# Nanobody substitutions on an AsnC-type HTH protein

The target is the HTH asnC-type domain-containing protein from Candidatus Lokiarchaeota.

Target sequence: MSTITKLDDIDKAIINMLQKDPSITHSQIAKKLDRSQPAIGARIKKLNENGILATQIGVDFSNPDVNSVLNLVKVELTTSNPEDVFALSKVCPYIINALKTSGEYNVLMFMACSSLKRLDTILDRHFRNKEYVRKIQMDLITSYAHPFILPVDFMSENFENPDDPCKITTCPYCETLLSKEKDKK

Starting nanobody, with both chains numbered sequentially as shown: QVKLEESGGGSVQAGGSLRLSCAASGHLSGIVAMGWFRQVPGKEREGVARILRFSGSPWYADSVRDRFTISQDNAKNTVYLQMNSLKLEDTAIYYCTLLRASPTKKYGYTVVWGQGTQVTVSS

Folding the sequences together gives this model.
């Protein structure tokens, strides 16, 4: 049996309207779809509870004023199991997302840092000249057809040490393991 | 649900060597790193070394750099700390630690602690 959630035409219309105007009200959606506001509200609530409708505030990398360089990093792991890279991506703020892909490169990552030099240091630390990595390619993204909005953790990058972006004070991984064990609030 | 078992502690004369081991068992998905802290009675715990699971990249506290070596055997889910040229100030309880990323949250972590193993360096 399929695990894909079924969306009907009304659900799809709601999602399309919210994508075009995230501030649209349930009343406005109901008017456009000739439905009651409670019926629209119930559908939106279900879409949120099912996790199909999701909201993530992010940074628009297509904006030239953004001071972070977005890169597409492709890796061929020697195994087909990306679990260790996925775990790393959850703690490394410079790996915005990691995806298992079906081609010769079997992992693809969106990575961002304040400079290419710092990003290169991160790649050397984790991926280059490693037994588990057969090859790696980094492509700088230089232009965008549409807004490209991704979450960025501005508080984790170590701007105090330009040569080591993952030092103790700004890398969640190192800070968590190397700091005194105090409650984090 | 993850358990850490340390071994290899004990007593040694200054200048000697010891090798600590720590094996992880239980639900092991999401491991990002393993490492070692130590605590001298009356003082706060301090980080000693850690190794990244994926890359094998090590980190060492300045006080142990060049004397201690951390390594891992990922097939056995075990981390090792080779301690050479031991000094009196290395006397402490050594705790194995494991950093596990949250399966559901970006930047969510837990730290798992072992029970500790005593290392005593005598003159």
């Amino acid at each position: 049996m399929s695990t894909i959630t079924k969306l009907d035409d009304i659900d799809k219309a709601i999602i399309n309207m919210l994508q075009k105007d995230p501030s649209i009200t349930h009343s406005q959606i109901a008017k456009k779809l000739d439905r009651s506001q409670p019926a629209i509200g119930a559908r939106i609530k279900k879409l949120n509870e099912n996790g199909i409708l999701a909201t993530q505030i992010g940074v628009d990398f297509s904006n030239p004023d953004v001071n972070s360089v977005l890169n597409l990093v492709k890796v061929e792991l020697t195994t087909s199991n990306p679990e260790d890279v996925f775990a790393l991506s959850k703690v490394c703020p410079y790996i915005i997302n990691a995806l298992k892909t079906s081609g010769e490169y079997n992992v693809l990552m969106f990575m961002a840092c304040s400079s290419l030099k710092r990003l290169d240091t991160i790649l050397d630390r984790h991926f280059r000249n490693k037994e588990y990595v057969r090859k790696i390619q980094m492509d700088l993204i230089t232009s965008y057809a549409h807004p490209f909005i991704l979450p960025v953790d501005f508080m984790s990058e170590n701007f105090e040490n330009p040569d080591d972006p993952c030092k103790i004070t700004t890398c969640p991984y190192c800070e968590t393991l190397l700091s005194k064990e105090k409650d984090k609030k | 649900q993850v358990k850490l078992e340390e071994s290899g502690g004990g007593s040694v004369q200054a200048g000697g060597s010891l090798r600590l081991s720590c094996a992880a068992s239980g639900h092991l998905s999401g491991i990002v790193a393993m490492g070692w802290f130590r605590q001298v009675p009356g003082k706060e715990r301090e980080g000693v070394a850690r190794i990244l699971r994926f890359s094998g990249s090590p980190w060492y506290a300045d006080s142990v750099r060049d004397r201690f070596t951390i390594s891992q055997d990922n097939a056995k889910n075990t981390v090792y700390l080779q301690m050479n040229s031991l000094k009196l100030e290395d006397t402490a309880i050594y705790y194995c630690t494991l950093l596990r990323a949250s399966p559901t949250k970006k930047y969510g972590y837990t730290v798992v602690w072992g029970q500790g193993t005593q290392v005593t360096v005598s003159s």

Every structure and outcome below is a computed estimate drawn from predicted interfaces, and none has been measured.

## F54L and Y107F

The first candidate changes two binder loops. In CDR2, F54L replaces a phenylalanine that packs against target Leu77, Asp84, Val85, Phe127 and Val133. In CDR3, Y107F replaces a tyrosine that rests on target Val91 and Asp153 and shares a backbone-to-backbone hydrogen bond with Lys90.

The pair is favored by the calculation, so both substitutions carry forward as the running best. Leu54 now meets target Asp84, Val85 and Tyr132, while Phe107 meets Pro151. The binder also resettles and loses some contacts elsewhere, so the contacts do not explain the gain, and nothing separates the two substitutions.

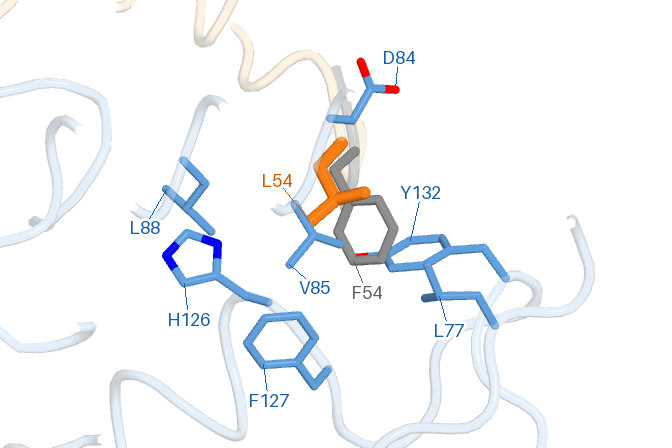
F54L beside target residues Asp84, Val85, Phe127 and Tyr132, with the old side chain gray, the new one orange and the target's residues blue. Throughout, dashed lines are the polar contacts of just the one model drawn; the text goes by what most predictions agree on, which may be fewer bonds.

## L54I, S57L and Y109R

Here CDR2 receives L54I and S57L, and CDR3 receives Y109R. In the running best, Leu54 packs against target Asp84, Val85 and Tyr132, Ser57 only grazes Arg125, and Tyr109 lies against Val91.

This candidate is strongly disfavored by the calculation, and the running best stands. The model gives no placement reliable enough to read new contacts from. One possible contributor is the charge of Arg109, placed where tyrosine had packed against an uncharged valine.

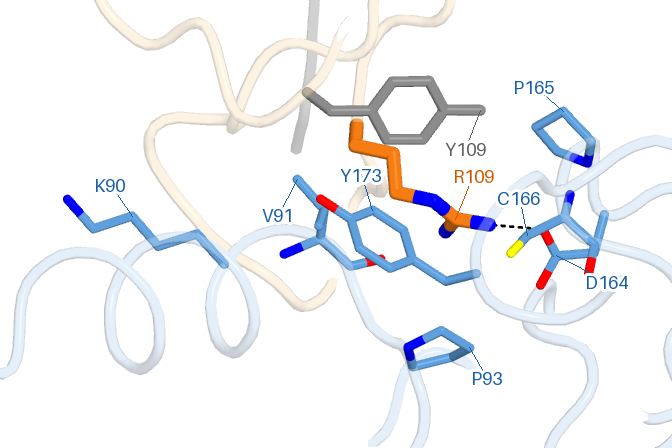
Y109R beside target residues Lys90, Val91 and Tyr173.

## S57R, L99E and G108N

S57R works in CDR2, next to target Arg125. The other two substitutions are in CDR3: L99E replaces a leucine that brushes target Tyr173, and G108N replaces a glycine lying close to Lys90 and Val91.

The calculation disfavors the trio, which is not carried forward. Arg57 does form a salt bridge with target Glu175, but it also sits near Arg125, and that like charge may offset the benefit. Glu99 merely grazes Pro172, Asn108 finds no lasting partner, and Phe107 loses Pro151.

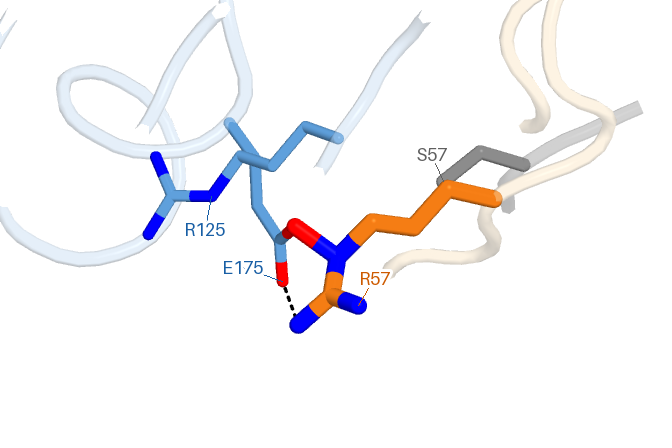
S57R beside target residues Arg125 and Glu175.

## S57Y and F107Y

This candidate puts tyrosine at two binder positions: 57, where serine grazes target Arg125, and 107, where phenylalanine packs against Pro151.

The calculation is indifferent, and the running best is kept. Tyr57 now lies against target Arg125, a reasonable partner for an aromatic ring, and Tyr107 reaches Asp153. Tyr109, however, loses its contact with Val91, which may balance the account.

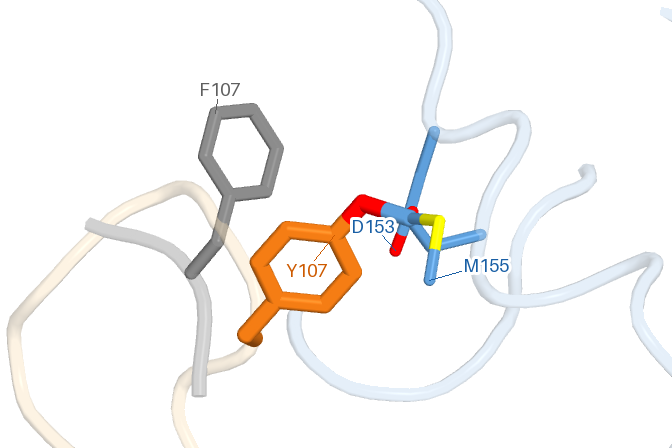
F107Y beside target residues Asp153 and Met155, with the old binder laid onto the new pose.

## R50Y, R53Y and S55Y

Three CDR2 residues become tyrosine. Arg50 grazes target Tyr173, Arg53 forms a salt bridge with Asp84, and Ser55 packs against Tyr132.

The set is strongly disfavored by the calculation and is dropped. Tyr55 gains a good deal: packing against target Leu77, Thr79, Asp84 and Tyr132, a side-chain hydrogen bond to the backbone of Asn81, and a hydrogen bond from its own backbone to Asp84. Tyr53, though, only skims Asp84, and Tyr50 holds nothing steadily. The lost salt bridge is a likely cost, though the three substitutions cannot be separated.

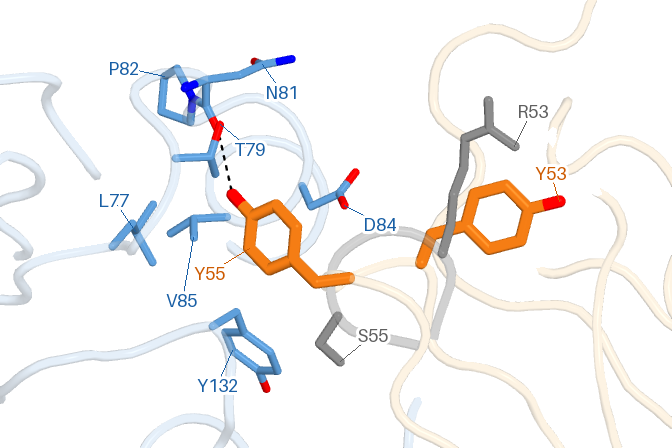
S55Y and R53Y beside target residues Leu77, Asn81, Asp84 and Tyr132, with the old binder laid onto the new pose.

## R53K, L54F and G108L

R53K keeps a positive charge opposite target Asp84. L54F restores the starting phenylalanine in place of the leucine that meets Asp84, Val85 and Tyr132. In CDR3, G108L adds a side chain near target Lys90 and Val91.

Again the calculation strongly disfavors the candidate, leaving the running best unchanged. No dependable pose emerges, so the new contacts are unknown. The bulk of Leu108, in a place glycine had left open, is one plausible problem.

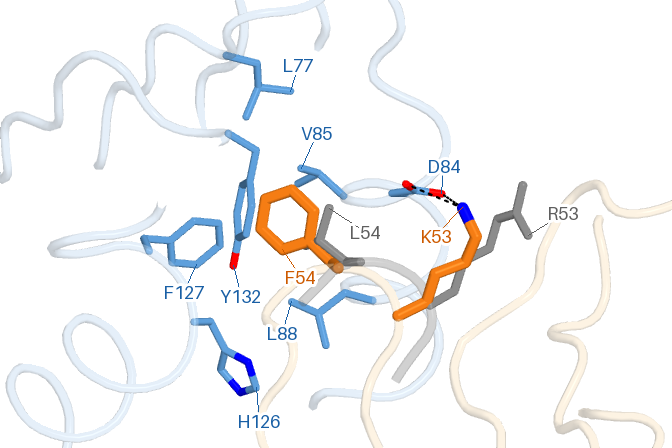
L54F and R53K beside target residues Asp84, Val85, Phe127 and Tyr132.

## G30E and V32L

Both substitutions fall in CDR1. Gly30 makes a hydrogen bond from its backbone to target Glu83, and Val32 packs against Ala87 and Val91.

The pair is disfavored by the calculation and goes no further, even though its contacts look richer. Glu30 keeps the backbone hydrogen bond and adds a salt bridge to target Lys90, while Leu32 extends to Pro172 and Tyr173. A negative side chain close to target Glu83 may undercut these gains. Contacts from Ala101 to Ala87 and from Tyr109 to Val91 also disappear.

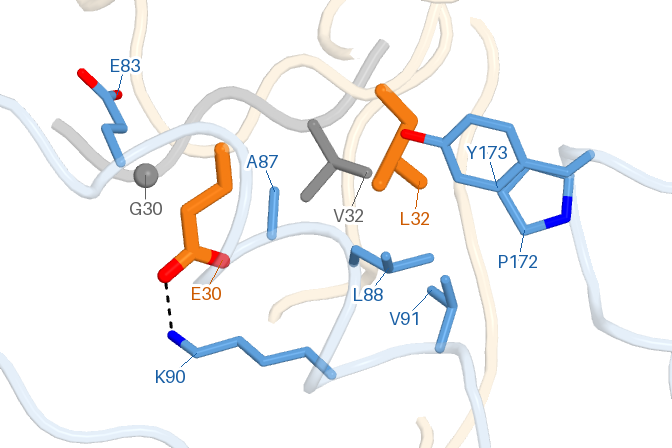
V32L and G30E beside target residues Glu83, Ala87, Lys90 and Val91.

## I31V, L52G and S55K

I31V trims a CDR1 side chain that grazes target Asp84 and Ala87. In CDR2, L52G removes a leucine packed against Arg125, and S55K replaces the serine beside Tyr132.

The calculation strongly disfavors this combination, and none of it is kept. The predicted pose is too uncertain to supply contacts. Glycine has no side chain with which to replace leucine's packing, which may be part of the loss.

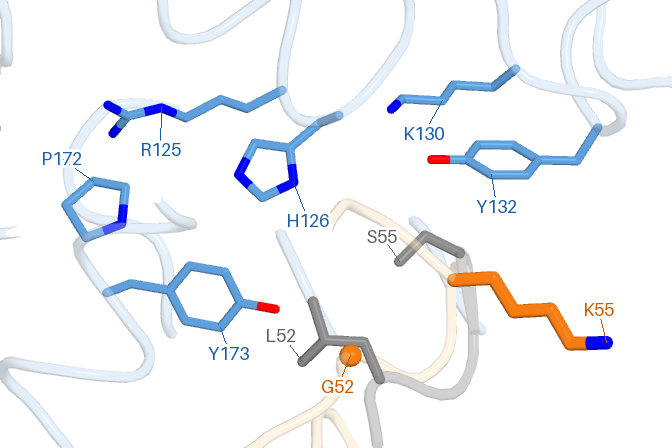
S55K and L52G beside target residues Arg125, His126 and Tyr132.

## G30R and S57W

G30R changes the CDR1 residue whose backbone bonds to target Glu83. S57W places a large aromatic ring in CDR2 near Arg125.

The calculation sees no real difference, so the running best remains. Trp57 does pack against target Arg125, and Arg30 retains the backbone hydrogen bond, but its side chain adds no listed contact. Its positive charge, in the neighborhood of target Lys90, may cancel what the tryptophan gains.

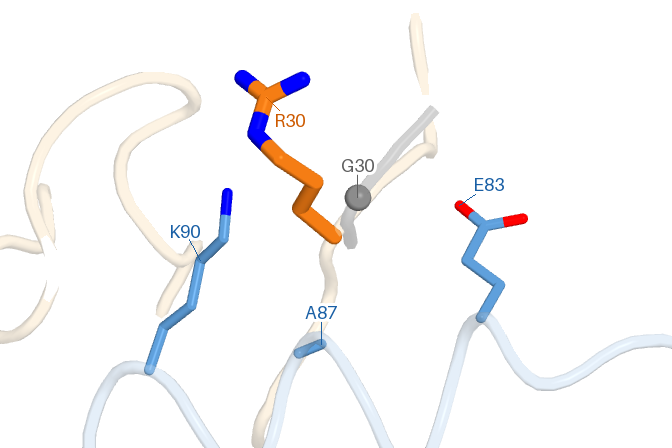
G30R beside target residues Glu83, Ala87 and Lys90.

## L52K and L54I

Both substitutions are in CDR2. Leu52 packs against target Arg125, and Leu54 against Asp84, Val85 and Tyr132.

This candidate is strongly disfavored by the calculation, and the running best is untouched. The model offers no trustworthy pose. Lys52 would bring a positive charge to a spot beside target Arg125, so repulsion is a reasonable suspicion, but L54I may share the blame.

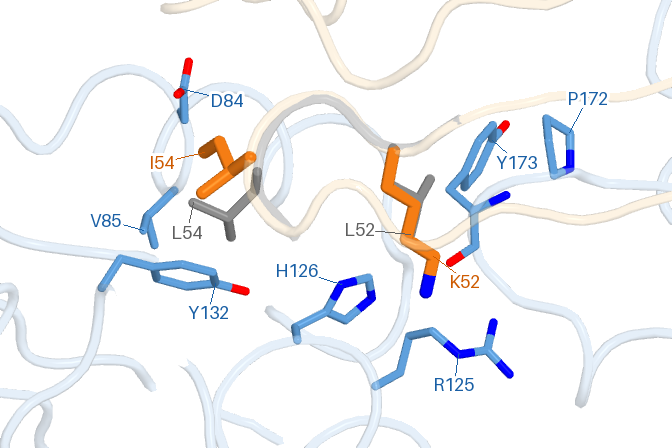
L54I and L52K beside target residues Asp84, Arg125, His126 and Tyr132, with the variant laid onto the earlier design's pose.

## F107Y and G108F

These neighbors lie in CDR3. Phe107 packs against target Pro151, and Gly108 passes close to Lys90 and Val91.

The verdict is strongly disfavored, and neither substitution is retained. Contacts cannot be read with any confidence. Since F107Y made little difference alongside S57Y, suspicion leans toward the bulky ring at 108, without proving it.

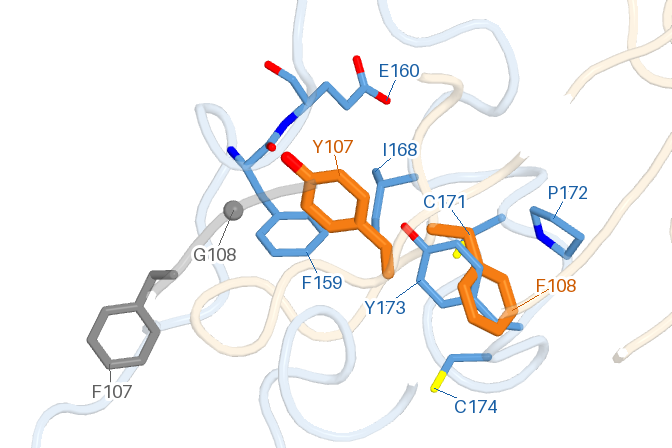
F107Y and G108F beside target residues Ile168, Pro172 and Tyr173, with the variant laid onto the earlier design's pose.

## L99A and F107Y

F107Y appears again, now with L99A, which shortens a CDR3 leucine that only brushes target Tyr173.

The calculation rates the candidate level with the running best, which stays in place. Tyr107 recovers a backbone-to-backbone hydrogen bond with target Lys90 and packs against Val91, Cys92, Pro93 and Asp153. Ala99 touches nothing steadily, and Tyr109 drops Val91. Leu99 contributed so little contact that trimming it probably costs little.

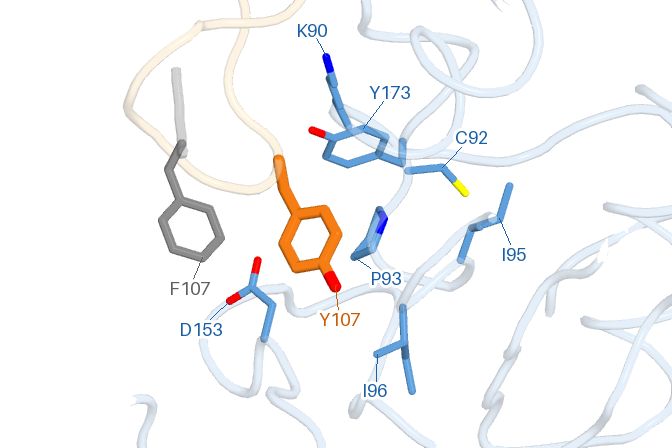
F107Y beside target residues Lys90, Cys92, Pro93 and Asp153, with the old binder laid onto the new pose.

## I31H, R50E and S55V

I31H alters the CDR1 side chain grazing target Asp84 and Ala87. R50E reverses the charge of a CDR2 residue near Tyr173, and S55V replaces the serine packed against Tyr132.

The calculation strongly disfavors the trio, so the running best holds. With no reliable pose, the contacts offer no explanation. The reversed charge at 50 is a candidate cause, but only one of three.

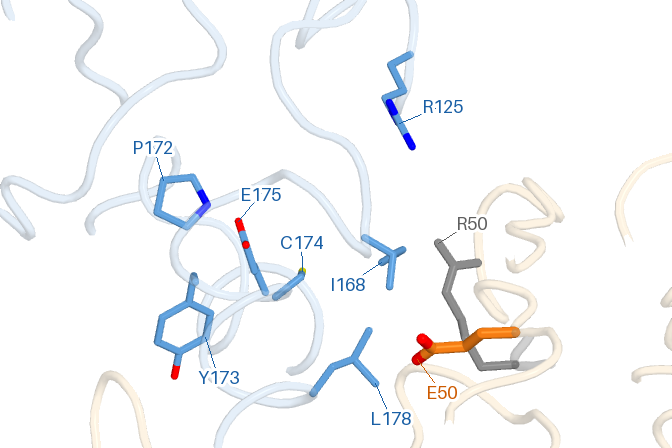
R50E beside target residues Arg125, Tyr173 and Glu175.

## S57Y, K106D and Y109N

S57Y returns, beside target Arg125. In CDR3, K106D replaces a lysine that brushes Lys90, and Y109N replaces the tyrosine packed against Val91.

The result is neutral, and nothing is carried forward. Tyr57 both hydrogen-bonds to target Arg125 and packs against it. Asp106 has no steady partner, and Asn109 merely skims Lys90 and Val91. The smaller asparagine probably packs less well, which could offset the gain at 57.

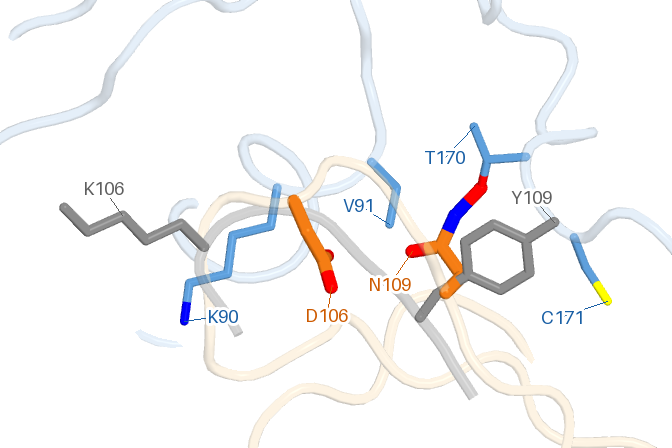
Y109N and K106D beside target residues Lys90, Val91 and Cys171, with the old binder laid onto the new pose.

## G30N, L52I and S57Y

G30N changes the CDR1 residue whose backbone bonds to target Glu83. L52I reshapes the CDR2 side chain against Arg125, and S57Y again sets tyrosine near that same arginine.

The trio is strongly favored by the calculation, and all three substitutions join the running best. Asn30 keeps the bond to target Glu83 and adds one to Lys90. Ile52 moves to His126, and Tyr57 hydrogen-bonds to and packs against Arg125. Ser55 also gains a hydrogen bond to His126, and Leu54 a backbone one to Tyr132. Asn30 and Tyr57 probably help by engaging basic residues without adding charge, though S57Y brought no net gain in other company.

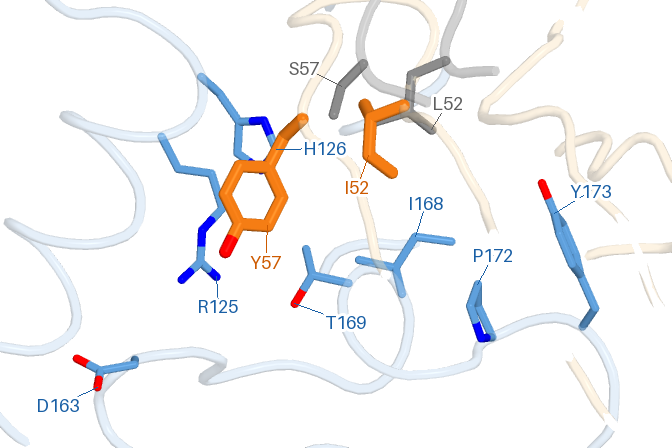
L52I and S57Y beside target residues Arg125, His126 and Thr169.

## L54S, K106N and Y109W

In the updated running best, Leu54 packs against target Asp84, Val85, Phe127 and Tyr132. L54S replaces it, while in CDR3 K106N changes a residue without steady contact and Y109W enlarges one that skims Val91, Pro172 and Glu175.

The calculation strongly disfavors the set, and the running best stays. Asn106 hydrogen-bonds through its side chain to the backbone of target Ile96, and Trp109 packs against Val91 and Cys171. Ser54, however, only grazes Glu83, and Asn30 loses both hydrogen bonds. Small, polar serine probably cannot replace leucine's greasy packing.

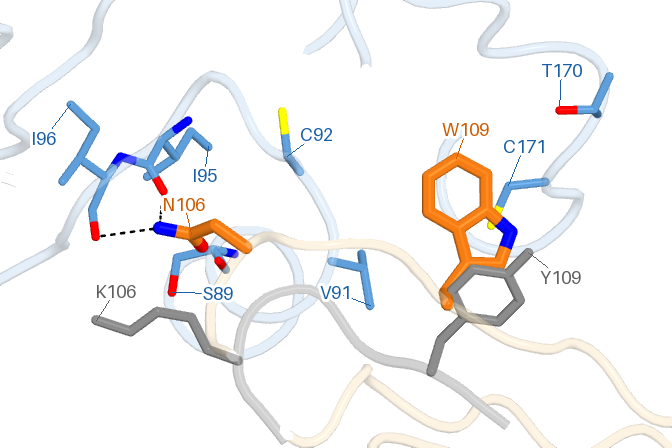
Y109W and K106N beside target residues Val91, Ile96 and Cys171.

## R50I, I52R and S55T

All three substitutions are in CDR2. Arg50 packs against target Thr169, Ile52 packs against His126, and Ser55 both packs against and hydrogen-bonds to His126.

The calculation strongly disfavors this candidate, and it is set aside. Ile50 makes only glancing contacts, Arg52 turns to target Ile168 and Cys171, and Thr55 keeps its packing but not its hydrogen bond. Leu54 also loses its backbone bond to Tyr132. A charge at 52, in place of a greasy side chain near basic residues, is a likely cost.

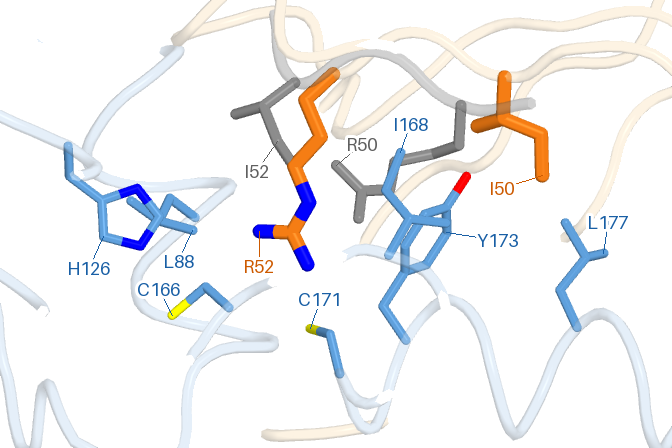
I52R and R50I beside target residues His126, Ile168, Cys171 and Leu177.

## The overall best

The overall best is the running best that combines F54L and Y107F with G30N, L52I and S57Y. The calculation strongly favors it over the start, with moderate confidence in its predicted interface.

Final nanobody: QVKLEESGGGSVQAGGSLRLSCAASGHLSNIVAMGWFRQVPGKEREGVARIIRLSGYPWYADSVRDRFTISQDNAKNTVYLQMNSLKLEDTAIYYCTLLRASPTKKFGYTVVWGQGTQVTVSS

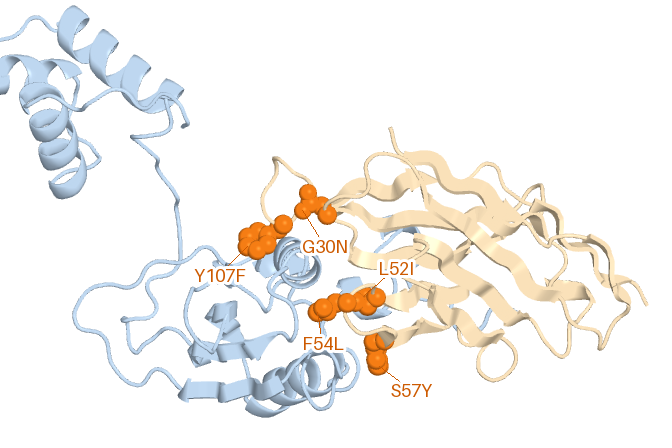
The whole final complex, with the target pale blue, the binder pale orange and the side chains that differ from the start as orange spheres.

## What this target wants from a binder

The predictions favor a CDR2-centered interface. At 54 they prefer leucine, packed among target Asp84, Val85, Phe127 and Tyr132; isoleucine, serine and a return to phenylalanine all appear in strongly disfavored sets. Arg53 pairs with Asp84, and neither tyrosine nor lysine fares well there, always in company. Arg50 and Ser55 are also best left alone, since every set that changes them is strongly disfavored.

Beside target Arg125 and His126, the predictions favor an uncharged, greasy side chain at 52 and tyrosine at 57. Glycine, lysine and arginine at 52 all sit in strongly disfavored sets, and arginine at 57 in a disfavored one. In CDR1, asparagine at 30 can serve both Glu83 and Lys90, while Val32 packs against the same helix.

CDR3 is more forgiving in places. Position 107 accepts phenylalanine or tyrosine, and alanine at 99 or asparagine at 109 appears in neutral sets. Glycine at 108 looks worth keeping, because every set that replaces it is disfavored. Most of these substitutions were never tried alone, so each lesson is a lead to test singly.